Mutating a minibinder against Acinetobacter shikimate kinase

The target is shikimate kinase from Acinetobacter: MIHLIGLGGAGKTTAGKLLSIKMNIPCIDLDECFIENAGDIAEYIDLYGYAAYAKRNVELYLHLKQGMDENTQMVVVCSSGFMTYPENIISAYLQLKQDIEVNPSTFLLVPSLNLDECIEIIVERQLARPYLNSDAEKEELKVRKRFEIYRKLNCYTILTNQSSEAVVCQIVQQLG

The starting minibinder is: GKEEIEKILDEMKIYIMFSSMLIKQQLEFLKNGQDSEKTIKTIIKFIKQHIKKLIKTIKKLIKVL

This is the structural model for those sequences.
Amino acid sequence: MIHLIGLGGAGKTTAGKLLSIKMNIPCIDLDECFIENAGDIAEYIDLYGYAAYAKRNVELYLHLKQGMDENTQMVVVCSSGFMTYPENIISAYLQLKQDIEVNPSTFLLVPSLNLDECIEIIVERQLARPYLNSDAEKEELKVRKRFEIYRKLNCYTILTNQSSEAVVCQIVQQLG
Amino acid sequence: GKEEIEKILDEMKIYIMFSSMLIKQQLEFLKNGQDSEKTIKTIIKFIKQHIKKLIKTIKKLIKVL
Repeated sequence: MIHLIGLGGAGKTTAGKLLSIKMNIPCIDLDECFIENAGDIAEYIDLYGYAAYAKRNVELYLHLKQGMDENTQMVVVCSSGFMTYPENIISAYLQLKQDIEVNPSTFLLVPSLNLDECIEIIVERQLARPYLNSDAEKEELKVRKRFEIYRKLNCYTILTNQSSEAVVCQIVQQLG
Repeated sequence: GKEEIEKILDEMKIYIMFSSMLIKQQLEFLKNGQDSEKTIKTIIKFIKQHIKKLIKTIKKLIKVL
């Protein structure tokens, strides 16, 4: 399985769809899975809390992975926070996170190597969401922490400040 | 018990959702004239594993009745 990881606004969904077309393999978006199974993400977080959302999102991924073998070719577009949940969210999460991180088919998509540019884009998108009920400083600090988590992962990084075709070509070249 | 039935139904709902998403992508590949061989193989494997789990789950449920 090919994993596309990174924060919101990094272009993971577009890259995943184009990669799926180019390789003739399916693409599963975890946010779409969550919405289909459990409803609107913002509403779910408001009703049950972020920890419940994160736990359910990981459970859905584990059920997807359980139906696969090691030779299964597919693209998984991961939710923006997927690699950043508390290690005890469910018992399988720490191992799952480590497996994704060390997988040679995992790609971290970032819009820029410039931290301030990435955070500006991401914070602007988060503040525009209707479910946001915390102050902007707390949300920015949360996004900064997530960015630092992603930057430290031992996986291949691809810049999305280029065409989606160029991004996909780099992914295919790295797989190859 | 009730908790086992709810877990079984939840797992079935999840597998049906993933199967539906994969089938929709296959139909889109066919509509666009795209090579769908790898996607068809993925769908068949996933559905086979799902059917195996569903049968095992139904057998377990019957034993509880």

All structures and binding effects here are model predictions, and experiments might show otherwise.

The first step combines T42Q and H50Y, which are predicted to make a far better binder than the starting design. Gln42 trades threonine's packing on target Pro26 for hydrogen bonds to the backbone of Asn71 and Gln73. Where His50 has no lasting contact, Tyr50 lies against target Leu64 and Gly67 and hydrogen-bonds to the Leu64 backbone. Longer reach may help at both positions. This design becomes the current lead.

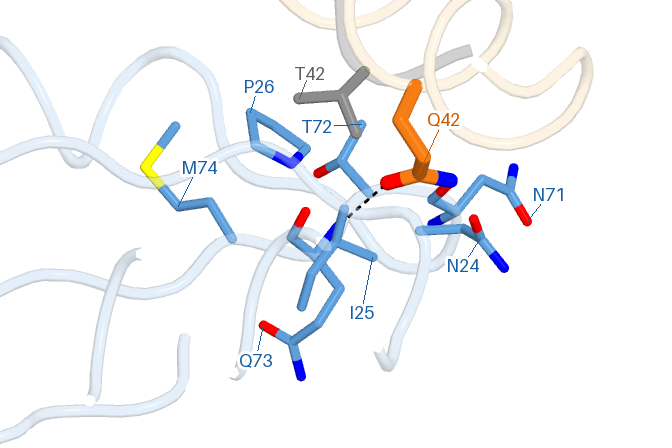
T42Q near target Pro26, Asn71 and Gln73, with the old side chain gray, the new one orange and target residues blue. The close-ups each come from a single predicted structure, whose polar contacts are dashed; the text follows the consensus of the predictions, so the two can differ.

With T39I and K53L, predicted association improves. Ile39 gives up a hydrogen bond to the backbone of target Asn24 but rests along Asn24, Ile25 and Pro26. Leu53 likewise loses lysine's hydrogen bond to target Gln66 while still packing there. Nonpolar contact may be worth more than these bonds. Both mutations join the current lead.

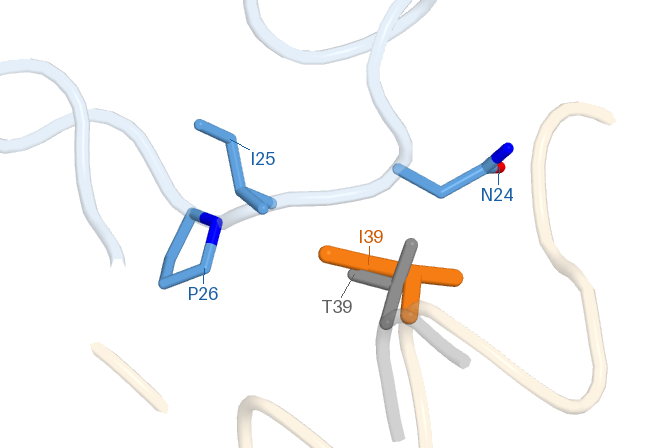
T39I beside target Asn24, Ile25 and Pro26.

For Y15T with I43L, the verdict is poorer predicted binding. Thr15 hydrogen-bonds to target His63 where the tyrosine packs against it, and Leu43 loses isoleucine's hold on target Pro26. Either loss of packing could be responsible, and neither mutation is kept.

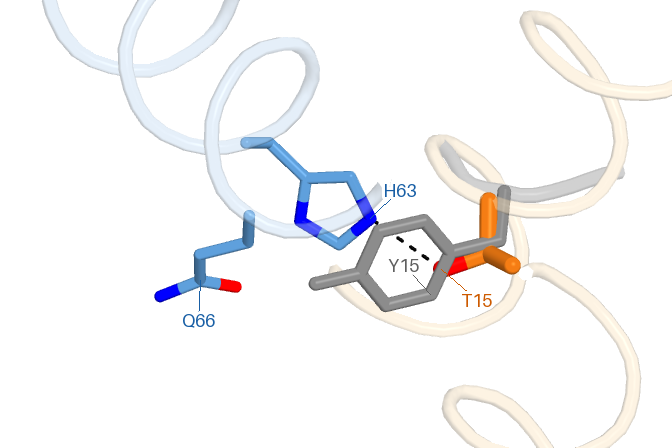
Y15T beside target His63 and Gln66.

The binder carrying E11D and I14V roughly matches the current lead in predicted binding. Asp11 stays against target His63 and adds a hydrogen bond, while Val14 keeps isoleucine's contacts with Leu60 and His63. Shorter side chains seem sufficient here, but the lead stands.

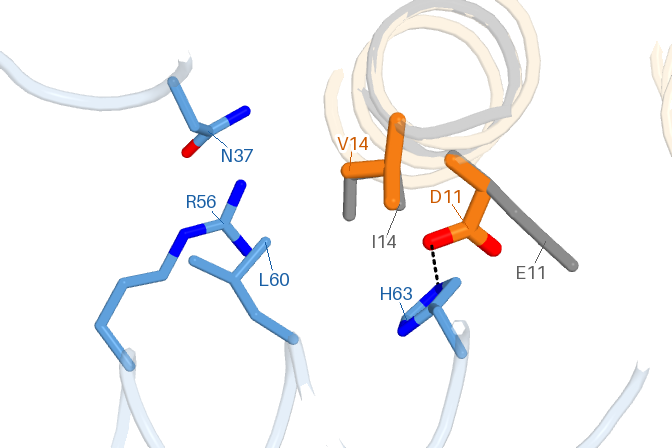
I14V and E11D near target Asn37, Arg56, Leu60 and His63.

Against the current lead, K45N and L53A are predicted to leave a poorer binder. Asn45 touches target Thr72, as lysine does, and adds a hydrogen bond to Asp69. Ala53 falls short of target Gln66, so the lost leucine contact is a plausible cause. The pair is dropped.

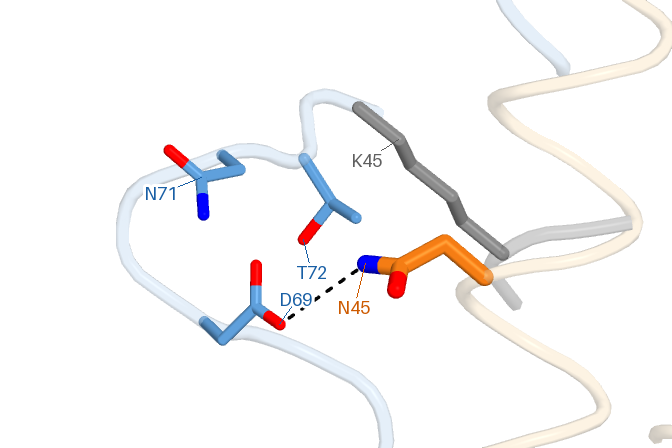
K45N beside target Asp69, Asn71 and Thr72.

With I14V and Y50N, modelled association deteriorates sharply. Val14 again keeps its contacts, but Asn50 only grazes target Gly67, losing both the packing and the backbone hydrogen bond at Leu64. Since I14V is tolerated alongside E11D, suspicion falls on removing the tyrosine. The lead is unchanged.

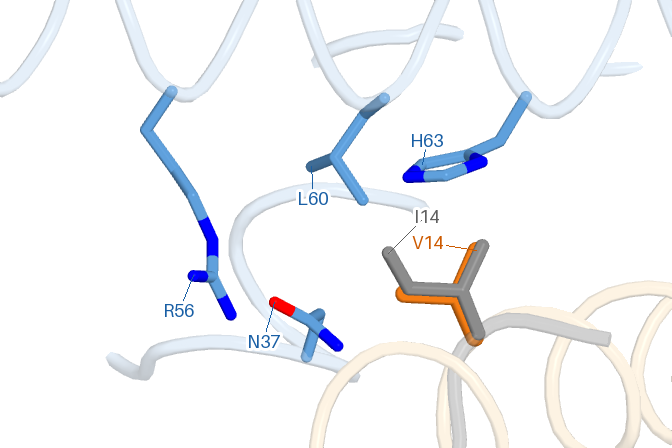
I14V near target Asn37, Arg56, Leu60 and His63.

The result for L22V with Q49D is much poorer predicted binding. Val22 retains contact with target Pro26 and adds Ile28. Gln49 touches target Gly67 and hydrogen-bonds to Asp69, whereas Asp49 brings a negative charge close to that same aspartate. Repulsion probably contributes, though the valine may also cost something. Neither is adopted.

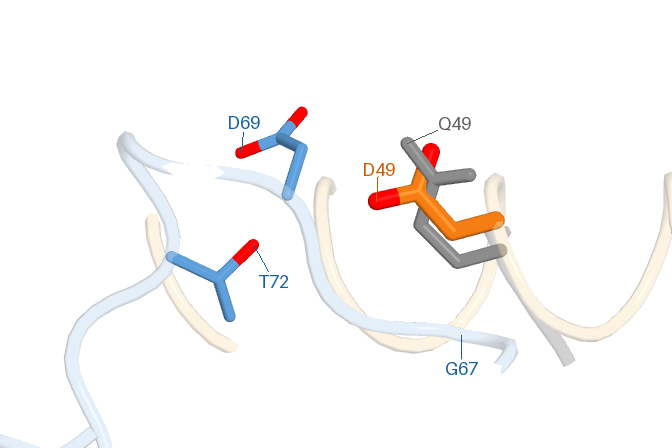
Q49D beside target Gly67, Asp69 and Thr72.

A variant with I43T and F46I is expected to bind about as well as the current lead. Thr43 keeps only a faint contact with target Pro26. Ile46 loses phenylalanine's contact with target Gln73 but still sits among Pro26, Met68, Thr72 and Met74, so this largely nonpolar patch apparently needs no aromatic ring. The lead stays.

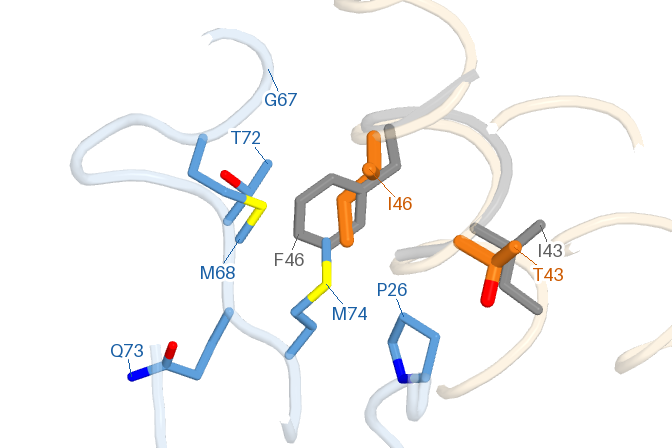
F46I and I43T near target Pro26, Met68, Thr72, Gln73 and Met74.

E11I and I43M are predicted to leave binding essentially unchanged, and are not carried forward. Ile11 takes over glutamate's packing on target His63, and Met43 takes over isoleucine's on Pro26. The charge at binder position 11 appears dispensable.

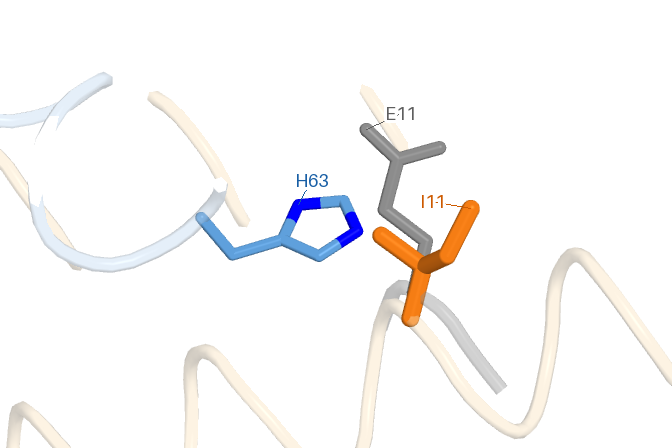
E11I beside target His63.

With Y15F and K45N, association seems to hold in the model, so the lead remains. Phe15 keeps a ring against target His63 and also reaches Gln66, suggesting that the tyrosine hydroxyl is unnecessary. Asn45 exchanges packing on target Thr72 for a hydrogen bond to Asp69. Its tolerance here points to L53A as the earlier liability.

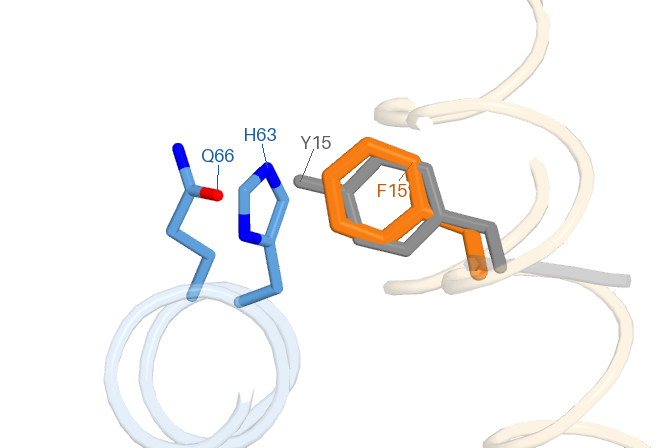
Y15F beside target His63 and Gln66.

The outcome for Y15F with L22V is poorer predicted binding, and the pair is set aside. Phe15 again contacts target His63 and Gln66, and Val22 again adds Ile28 to leucine's contact with Pro26. Because Y15F is tolerated with K45N, the valine is the likelier cause, although its contacts do not reveal why.

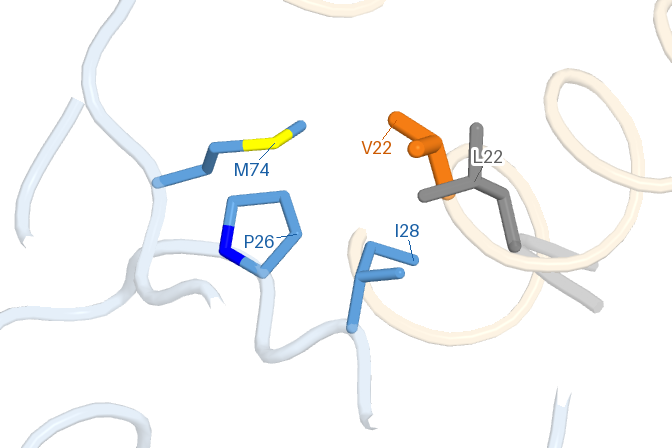
L22V beside target Pro26, Ile28 and Met74.

The design bearing I39T and F46L comes out level with the current lead in predicted binding, without replacing it. Thr39 keeps target Asn24 but loses Ile25 and Pro26, while Leu46 preserves phenylalanine's contacts except for Gln73. That threonine can return hints that K53L supplies more of the second step's gain.

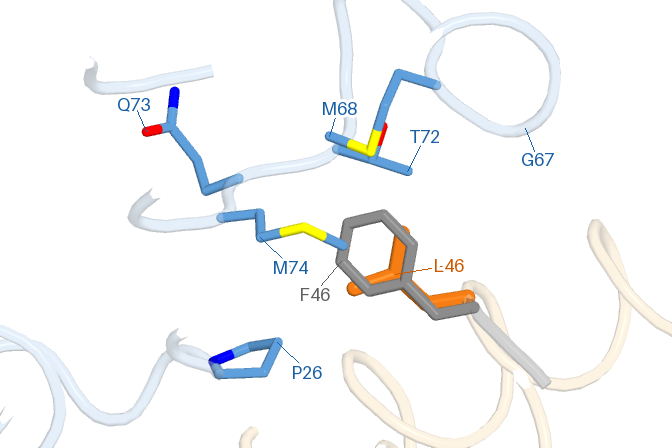
F46L among target Pro26, Met68, Thr72, Gln73 and Met74.

Relative to the current lead, K13P and Y50H are predicted to give a far poorer binder. Pro13 loses lysine's hydrogen bond to the backbone of target Asn37, and proline may also distort the binder's first helix. His50 hydrogen-bonds to the backbone of target His63 and Gly67 and still touches Gly67, but loses Leu64. Both mutations could hurt, and both are discarded.

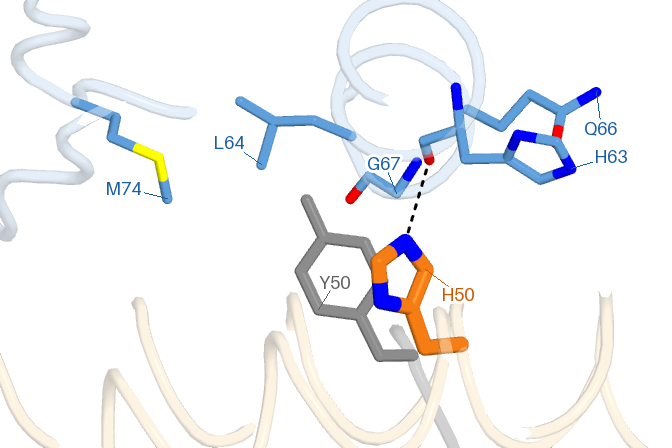
Y50H near target His63, Leu64, Gln66 and Gly67.

With L22W and Y50M, predicted association deteriorates greatly. Trp22 extends beyond target Pro26 to Met68 and Thr72, Met50 keeps none of tyrosine's contacts, and the binder shifts on the target. The bulky tryptophan, the missing tyrosine or both may be responsible. The lead is retained.

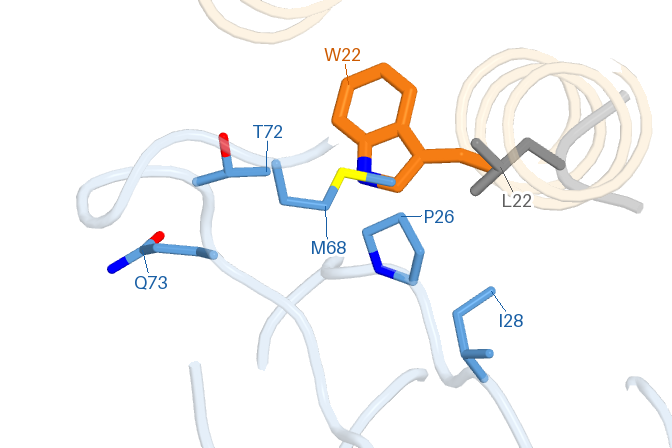
L22W near target Pro26, Ile28, Met68 and Thr72.

For K13E with I43F, predicted binding is about the same, and the lead stays. Glu13 loses the hydrogen bond to target Asn37, which therefore looks expendable, while Phe43 replaces isoleucine against Pro26. Binder position 43 accepts such varied side chains that Y15T, rather than I43L, probably explains the third step.

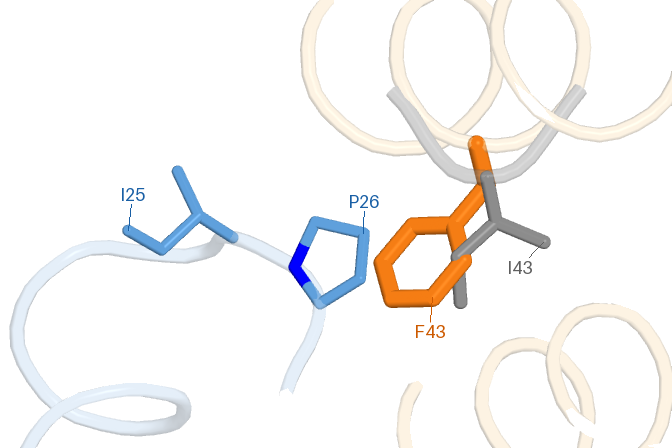
I43F beside target Ile25 and Pro26.

The binder with F46M and Q49N is computed to perform much like the current lead, and is not adopted. Met46 reproduces phenylalanine's contacts. Asn49 keeps glutamine's interactions with target Gly67 and Asp69 and adds a hydrogen bond to the Gly67 backbone. The contrast with similarly sized aspartate supports charge as the problem with Q49D.

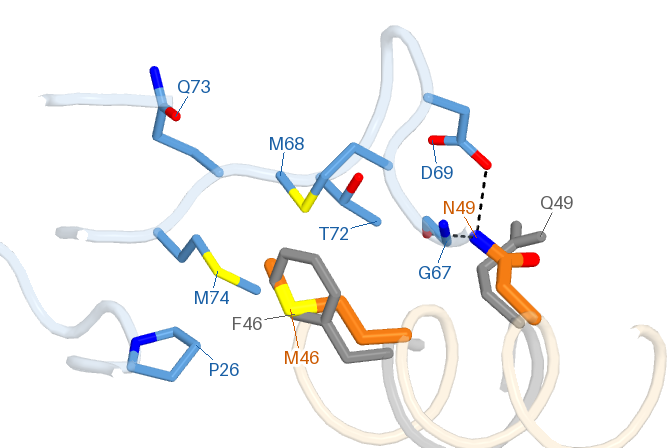
F46M and Q49N near target Pro26, Gly67, Met68, Asp69, Thr72 and Met74.

The best design overall comes from the second step and carries T39I, T42Q, H50Y and K53L. It is predicted to bind far better than the start, with a confidently modelled interface.

Its sequence is: GKEEIEKILDEMKIYIMFSSMLIKQQLEFLKNGQDSEKIIKQIIKFIKQYIKLLIKTIKKLIKVL

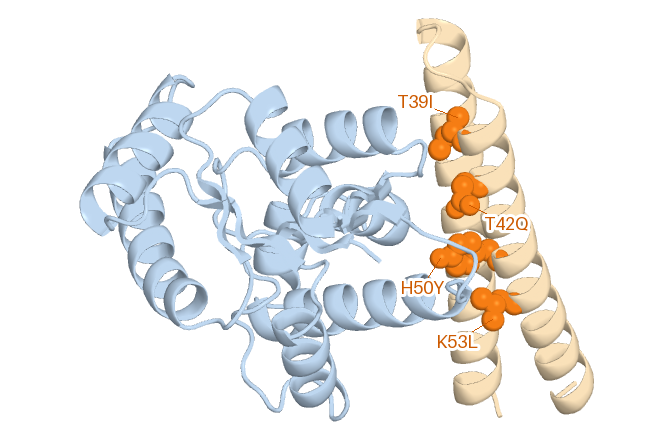
The final complex, with the target pale blue, the binder pale orange and side chains that differ from the start as orange spheres.

Against this target, the predictions favor tyrosine at binder position 50, covering target Leu64 and Gly67 and hydrogen-bonding to the backbone. Every pair that replaces it fares far worse. They also favor leucine at 53 against target Gln66, an aromatic ring at 15 against His63, leucine at 22 on Pro26, and a sizeable nonpolar side chain at 46 among Pro26, Met68 and Met74. A neutral amide suits position 49 beside target Asp69. Gln42 reaches the target backbone, though its contribution is never isolated.

Binder Met17, Phe18 and Met21 around target Cys33, Gln25 at Cys27, and the salt bridge from Asp10 to target Arg56 also belong to the interface but go untested. Binder positions 11, 14, 39, 43 and 45 appear more forgiving. The predictions argue against negative charge at 49, small residues at 15 and 53, and valine at 22, and less clearly against tryptophan at 22 or proline at 13.